Researcher: The target is the secretion activator protein from Pseudomonadota: MKYPQAYLIAFERVIGHEGKYQNLYDDRGNWTTGTVGQGECKGTKFGISAMSYPHLNIEQLSIEQAKEVYYHDFWLKLGGDNLHKALMYQLFDASIHHGCWRAMRFLQRAVGTKDDGYYGKKTEAAVKAADHNDVLLKFLADRLDYMNDTKAWRKFSRGWSQRIAENLRLAATDN
The starting design is a 66-residue minibinder: SLKSALFPYMEAIEKYYLDRGHDLTMFFDEYPMRIAYAKSDEEVLAIFREWQPKFKKKAEIIKAGE

A model of the two together, with the target as the first chain:
Amino acid sequence: MKYPQAYLIAFERVIGHEGKYQNLYDDRGNWTTGTVGQGECKGTKFGISAMSYPHLNIEQLSIEQAKEVYYHDFWLKLGGDNLHKALMYQLFDASIHHGCWRAMRFLQRAVGTKDDGYYGKKTEAAVKAADHNDVLLKFLADRLDYMNDTKAWRKFSRGWSQRIAENLRLAATDN
Amino acid sequence: SLKSALFPYMEAIEKYYLDRGHDLTMFFDEYPMRIAYAKSDEEVLAIFREWQPKFKKKAEIIKAGE
């Protein structure tokens, strides 16, 4: 399958964060049930977790299979064909961690519309009217606040805060 | 509206499990998105009725592991 160039760039960035296989026992995402000690600890590879894809052979996942998963389950579902490249990347990266619905709500909050996850005419108009640098900062701030309000923060805050810091640098580059 | 009532309810459940270390967002992400794009209250209710038993089954698995 041929992918849009913007997606290929976004995918390469995500793989740079997610990289290699790991199956840490106490990472709930590594378990097919999402519960430590229940089901099978199949791990996470390329940021694709056993919890999200319990039937997938995670350890043997190829980079091409990962590219197809991210494209189909995240990039295509976000619906914002006219989004600025910088915003589209941040929405995509957030959706991989938080799901497409919550990632869209970060965008909607950043532009001041109803945050129902529906990318409609009001959201589109607000995104086009806004200074995308302000939107990028507000999006990342709200995403960080959301993550900081989880109990999982105690275990993953180093990696999660590093991702926000890198995303701030990328937003500055992409603007 | 029905969406306005359901979104806070679904989010509160998700938060409850997340605070206990169970991230269910990705497992059920499809449903809030489908509800957001629904065109009628009838469609919203149909999606919600599909969601409830799947969520209840997941919650039972989590409780059994606790």
How does it sit?

Modeller: Every structure and outcome here is a computed prediction, not a laboratory measurement. On binder helix 1, E11 and E14 pair with target R102, and E11 also with R105. Helix 2 lies along target H98 to W101 and reaches Y118. Binder F7, P32 and M33 gather around target W101, while helix 3 touches target T33 and Q38.

Researcher: Round 1 is E11K/L18M. Binder E11 bridges to those arginines, and L18 rests on target T150. Would swapping our template, the starting design, for this variant improve binding?

Modeller: No, a large predicted setback, with no reliable pose. Lysine probably repels the arginines, though its effect can't be separated from the methionine's.

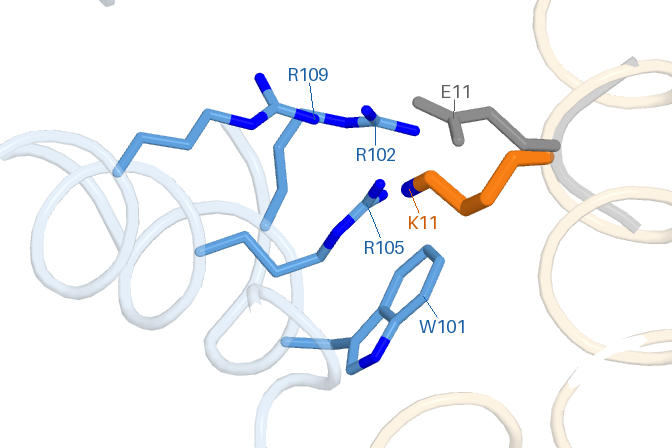
E11K overlaid on the earlier pose, with the old side chain gray, the new one orange, and target W101, R102, R105 and R109 blue. Throughout, dashed lines are the polar contacts of just the one model drawn; the text counts only contacts that most of the models share.

Researcher: Round 2 is E14R/A36G. Binder E14 pairs with target R102, and A36 touches target Y118. Is affinity likely to rise or fall?

Modeller: Likely to fall sharply, and the binder's placement becomes uncertain. Arginine would face another positive charge, and glycine may loosen helix 2.

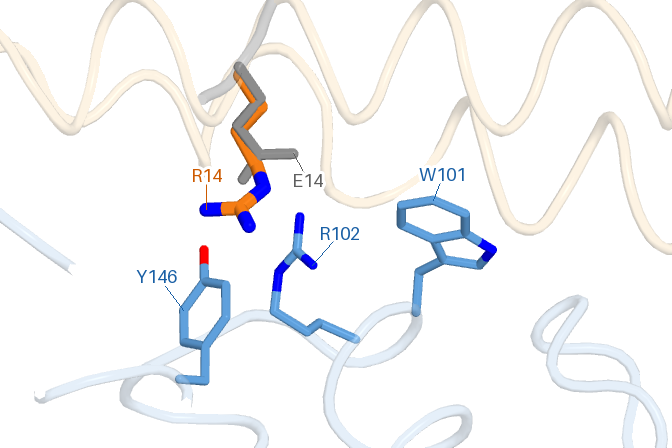
E14R overlaid on the earlier pose, beside target W101, R102 and Y146.

Researcher: Round 3 is L18F alone, changing the leucine against target T150. How would you characterise its impact on the bound state?

Modeller: The modelled bound state is greatly destabilised, with no convincing arrangement. Perhaps the larger ring doesn't fit as this binder sits.

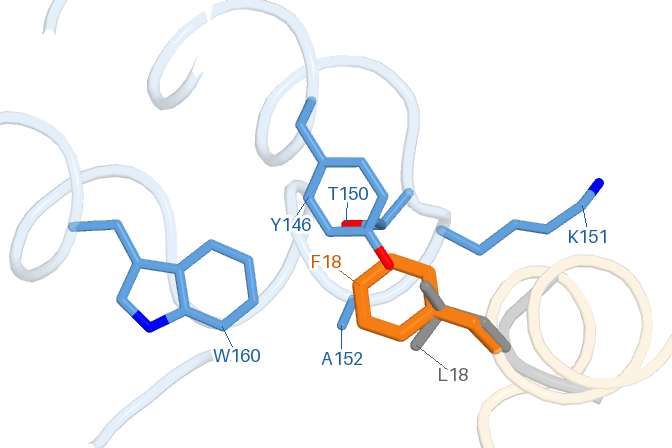
L18F overlaid on the earlier pose, near target Y146, T150 and W160.

Researcher: Round 4 is E14Q/K58S. Binder E14 has its salt bridge to target R102, and K58 hydrogen-bonds to the backbone of target T33. Keep, cut, or indifferent?

Modeller: Cut; predicted binding worsens. Q14 holds target R102 by a hydrogen bond only, S58 has no lasting partner, and binder I61 leaves target T33. Either the lost charge pair or the looser helix 3 could be responsible.

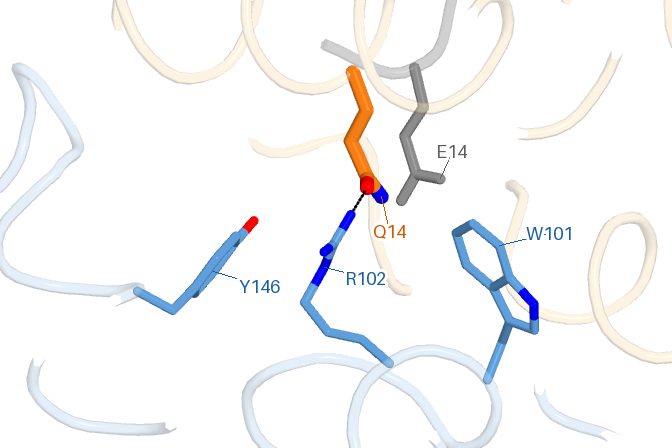
E14Q with target W101, R102 and Y146.

Researcher: Round 5 is Y37E/G65D. Binder Y37 lies against target Y118 and bonds to the Y119 backbone; G65 grazes target T35 and Q38. How does recognition change?

Modeller: Predicted recognition worsens greatly, leaving no trustworthy pose. Glutamate probably can't replace the aromatic packing, though the aspartate may also hurt.

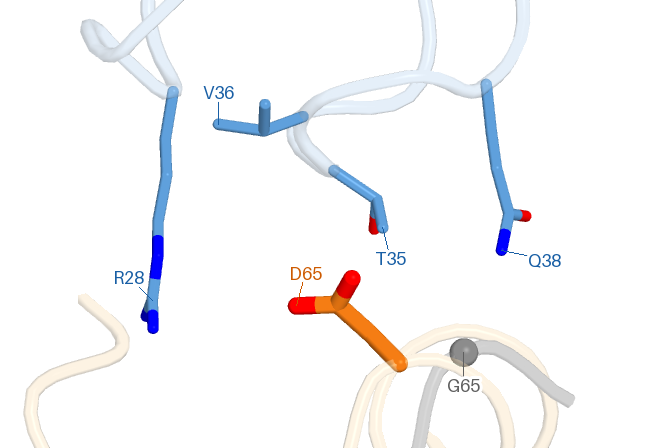
G65D with target R28, T35, V36 and Q38.

Researcher: Round 6 is D19Q/I61L. Binder D19 contacts target K151, and I61 target T33. Is binding up, down, or flat?

Modeller: Far down in the prediction, without a settled pose. Removing an acid beside a lysine could matter, as could the altered branching at position 61.

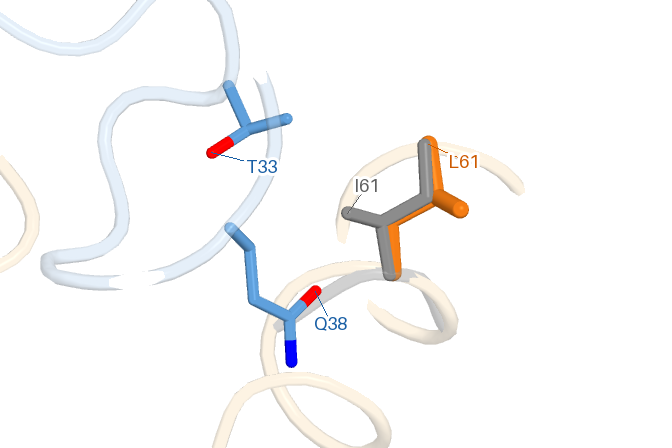
I61L overlaid on the earlier pose, near target T33 and Q38.

Researcher: Round 7 is A36N, replacing the alanine against target Y118. Would this variant improve on the template?

Modeller: No, a large computed setback, and no dependable placement emerges. A bigger, polar side chain may suit this close contact poorly, and asparagine favors helices less than alanine does.

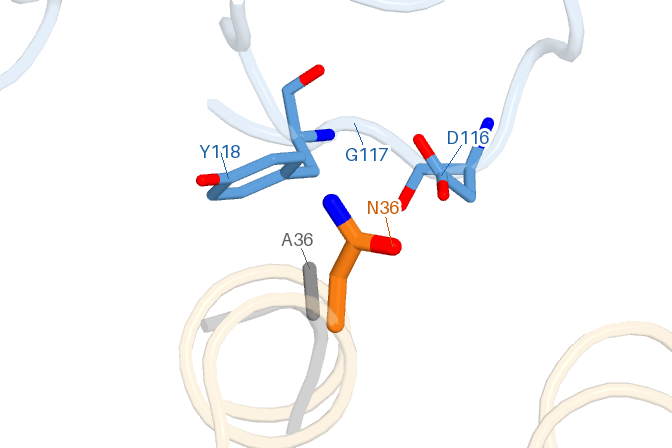
A36N overlaid on the earlier pose, beside target D116, G117 and Y118.

Researcher: Round 8 is L18F/P32F. Binder L18 sits on target T150, and P32 on target W101. Is it likely to gain or lose affinity?

Modeller: Likely to gain a great deal, and this becomes the template. F18 nestles among target H97, H98, Y146, T150 and W160. F32 meets target W101, as binder M10 and E14 now do, while binder K15, G21 and A36 lose contacts. Since L18F alone fared badly, P32F makes the difference in that background. Replacing a helical proline with an aromatic may reseat the binder so that F18 fits, but P32F alone is untested.

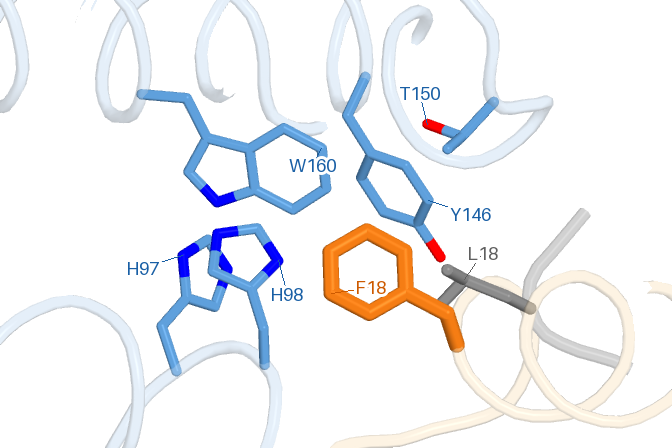
L18F among target H97, H98, Y146, T150 and W160, with the old binder overlaid on the new pose.

Researcher: Round 9 is L24F/M26Q. Binder L24, in a loop, touches target M51; M26, on helix 2, touches target F74, H98 and G99. Keep, cut, or indifferent?

Modeller: Indifferent; predicted binding is about flat, so the template stays. F24 finds no steady partner, and Q26 retains only target F74. The lost packing may be dispensable, or offset as binder K15 and A36 recover their contacts.

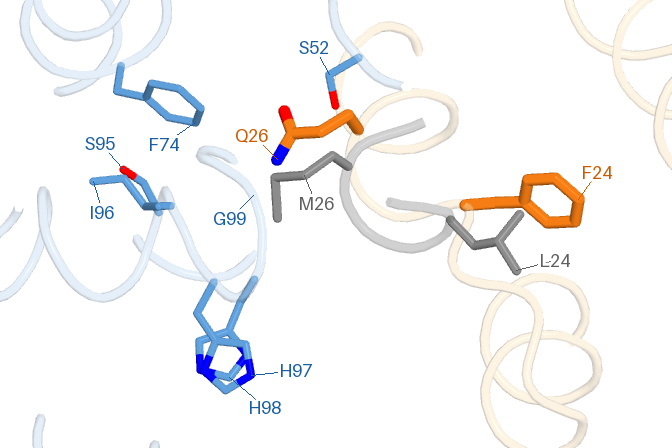
L24F/M26Q with target S52, F74, H98 and G99.

Researcher: Round 10 is I61L alone. Binder I61 now only brushes target T33, G34 and T35. How does this alter recognition?

Modeller: Modelled recognition worsens greatly. L61 makes no lasting contact, the binder shifts, and packing is lost on target D116, W101 and R102. The faint contacts at position 61 don't explain so large an effect.

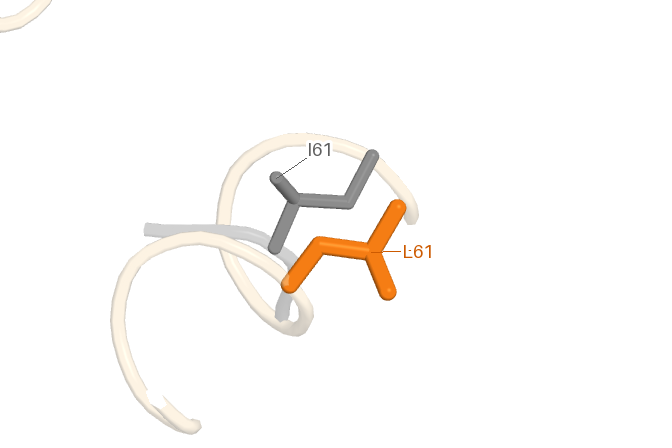
I61L with the old binder overlaid on the new pose and no target residue near enough to draw.

Researcher: Round 11 is S4D, early in helix 1, where serine has no regular target contact. Up, down, or flat?

Modeller: Predicted binding is up, and S4D joins L18F/P32F in the template. D4 forms a salt bridge with target K114, probably adding an anchor at the interface's edge. Other helix 1 contacts rearrange, with binder E11 replacing M10 and E14 against target W101.

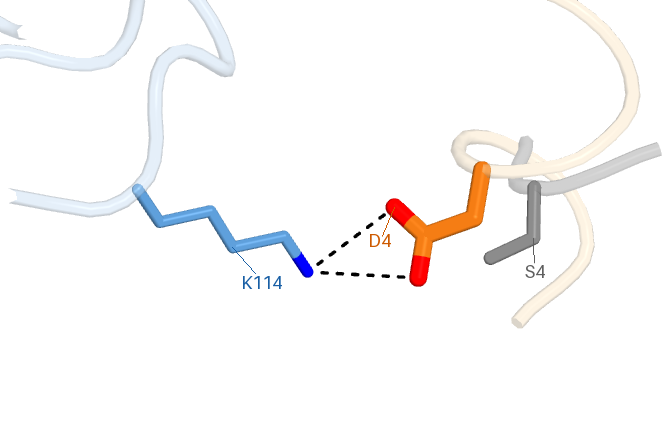
S4D with target K114.

Researcher: Round 12 is F32Y, at the ring against target W101. Would adopting it improve binding?

Modeller: No, the predicted change is lateral, so F32 stays. Y32 also lies against target W101, suggesting that the ring does the work and the hydroxyl adds little.

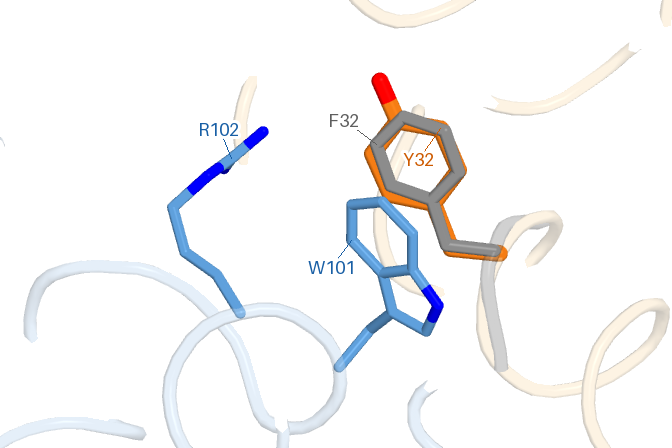
F32Y with target W101 and R102.

Researcher: Round 13 is E11D/D19W. Binder E11 touches target W101 and bridges to R102 and R105; D19 rests on target K151 and bonds to its backbone. Is affinity likely to be gained or lost?

Modeller: Likely lost. D11 keeps the salt bridges but leaves target W101, while W19 trades target K151 for H97, F156 and W160. Binder K15 also loses its bond to target D149. The new packing apparently doesn't repay the losses, but neither mutation is isolated.

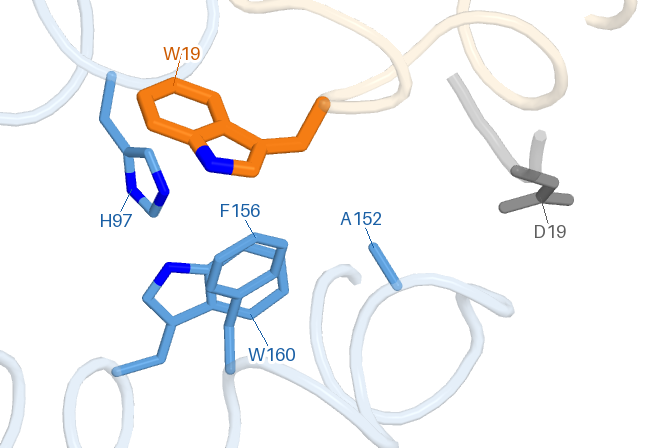
D19W near target H97, A152, F156 and W160, with the old binder overlaid on the new pose.

Researcher: Round 14 is F18N/Y37F. Binder F18 currently contacts target T150 and A152; Y37 engages target Y118 and the Y119 backbone. What happens to the bound state?

Modeller: It is strongly destabilised in the prediction, with no credible pose. Asparagine gives up hydrophobic bulk, and phenylalanine lacks tyrosine's hydrogen-bonding hydroxyl; either could be the cause.

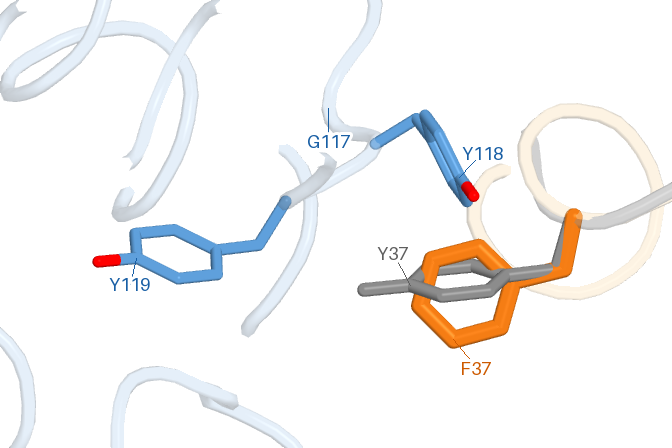
Y37F overlaid on the earlier pose, beside target G117, Y118 and Y119.

Researcher: Round 15 is E11S/F32L. Both old residues touch target W101, and E11 also pairs with target R102 and R105. Keep, cut, or indifferent?

Modeller: Cut; expected binding is far worse. S11 and L32 still touch target W101, but the salt bridges from position 11 are gone. That loss is a plausible cause, though leucine may also be a poor substitute for a ring.

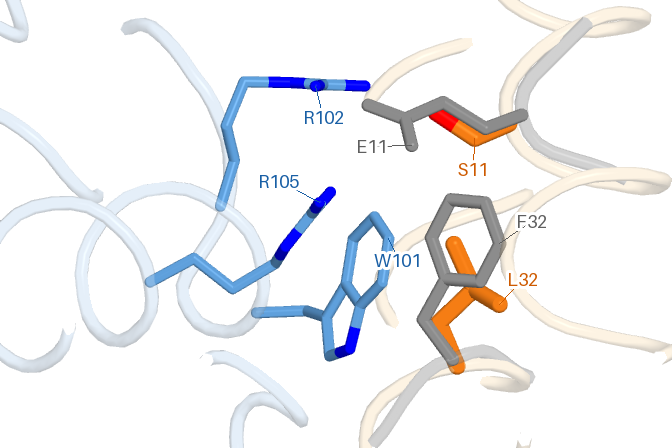
E11S/F32L with target W101, R102 and R105.

Researcher: Round 16 is F7K/G65N. Binder F7 lies against target W101 and D116, while G65 skims target Q38. How is recognition affected?

Modeller: Predicted recognition is much worse. K7 pairs with target D115 but sits near the positive R105, and N65 touches target T35 and bonds to Q38. The binder shifts, and E11 loses its bridge to target R102. Repulsion and the missing ring may outweigh the new bonds, although G65N could contribute.

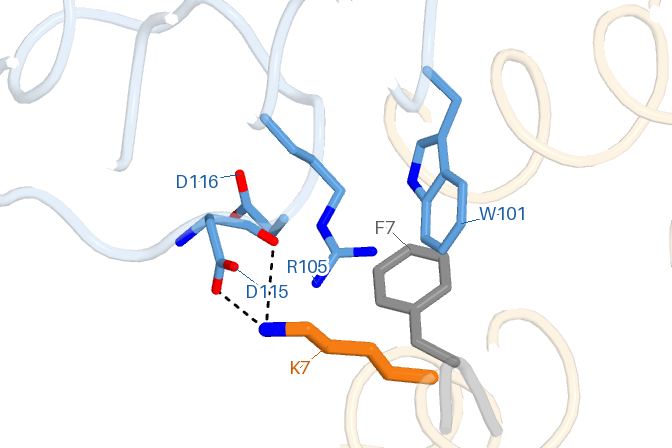
F7K with target W101, R105, D115 and D116.

Researcher: Which design is best overall?

Modeller: S4D/L18F/P32F, which has a confidently modelled interface and is predicted to bind far better than the start: SLKDALFPYMEAIEKYYFDRGHDLTMFFDEYFMRIAYAKSDEEVLAIFREWQPKFKKKAEIIKAGE

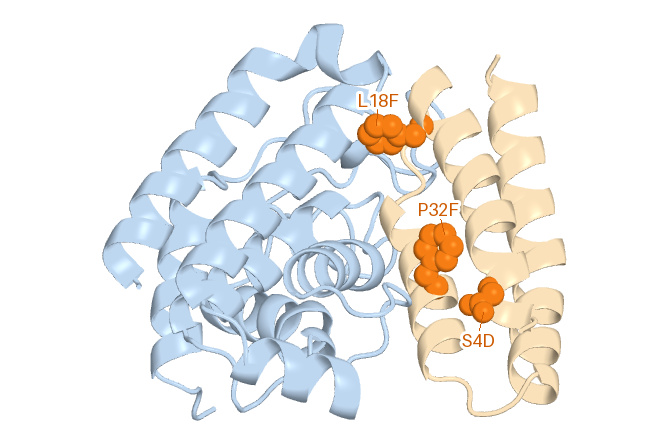
The final complex, with the target pale blue, the binder pale orange, and the S4D/L18F/P32F side chains as orange spheres.

Researcher: What does this target want from a binder?

Modeller: The predictions favor hydrophobic packing around target W101, from binder F7, M33 and either phenylalanine or tyrosine at 32. Phenylalanine at binder position 18 is favored only alongside that ring at 32. They also favor acids facing the target's positive charges: glutamates at 11 and 14 for target R102 and R105, and aspartate at 4 for target K114.

On helix 2, they favor a small A36 and a tyrosine at 37 for target Y118 and Y119. Binder D29 bonds to the backbone of target C100 and W101, though it, like M33, is never varied.

They disfavor positive charges at binder positions 7, 11 and 14, although that evidence comes from paired mutations. A36N and I61L are each disfavored alone, and the latter warns that even a residue with little target contact can matter.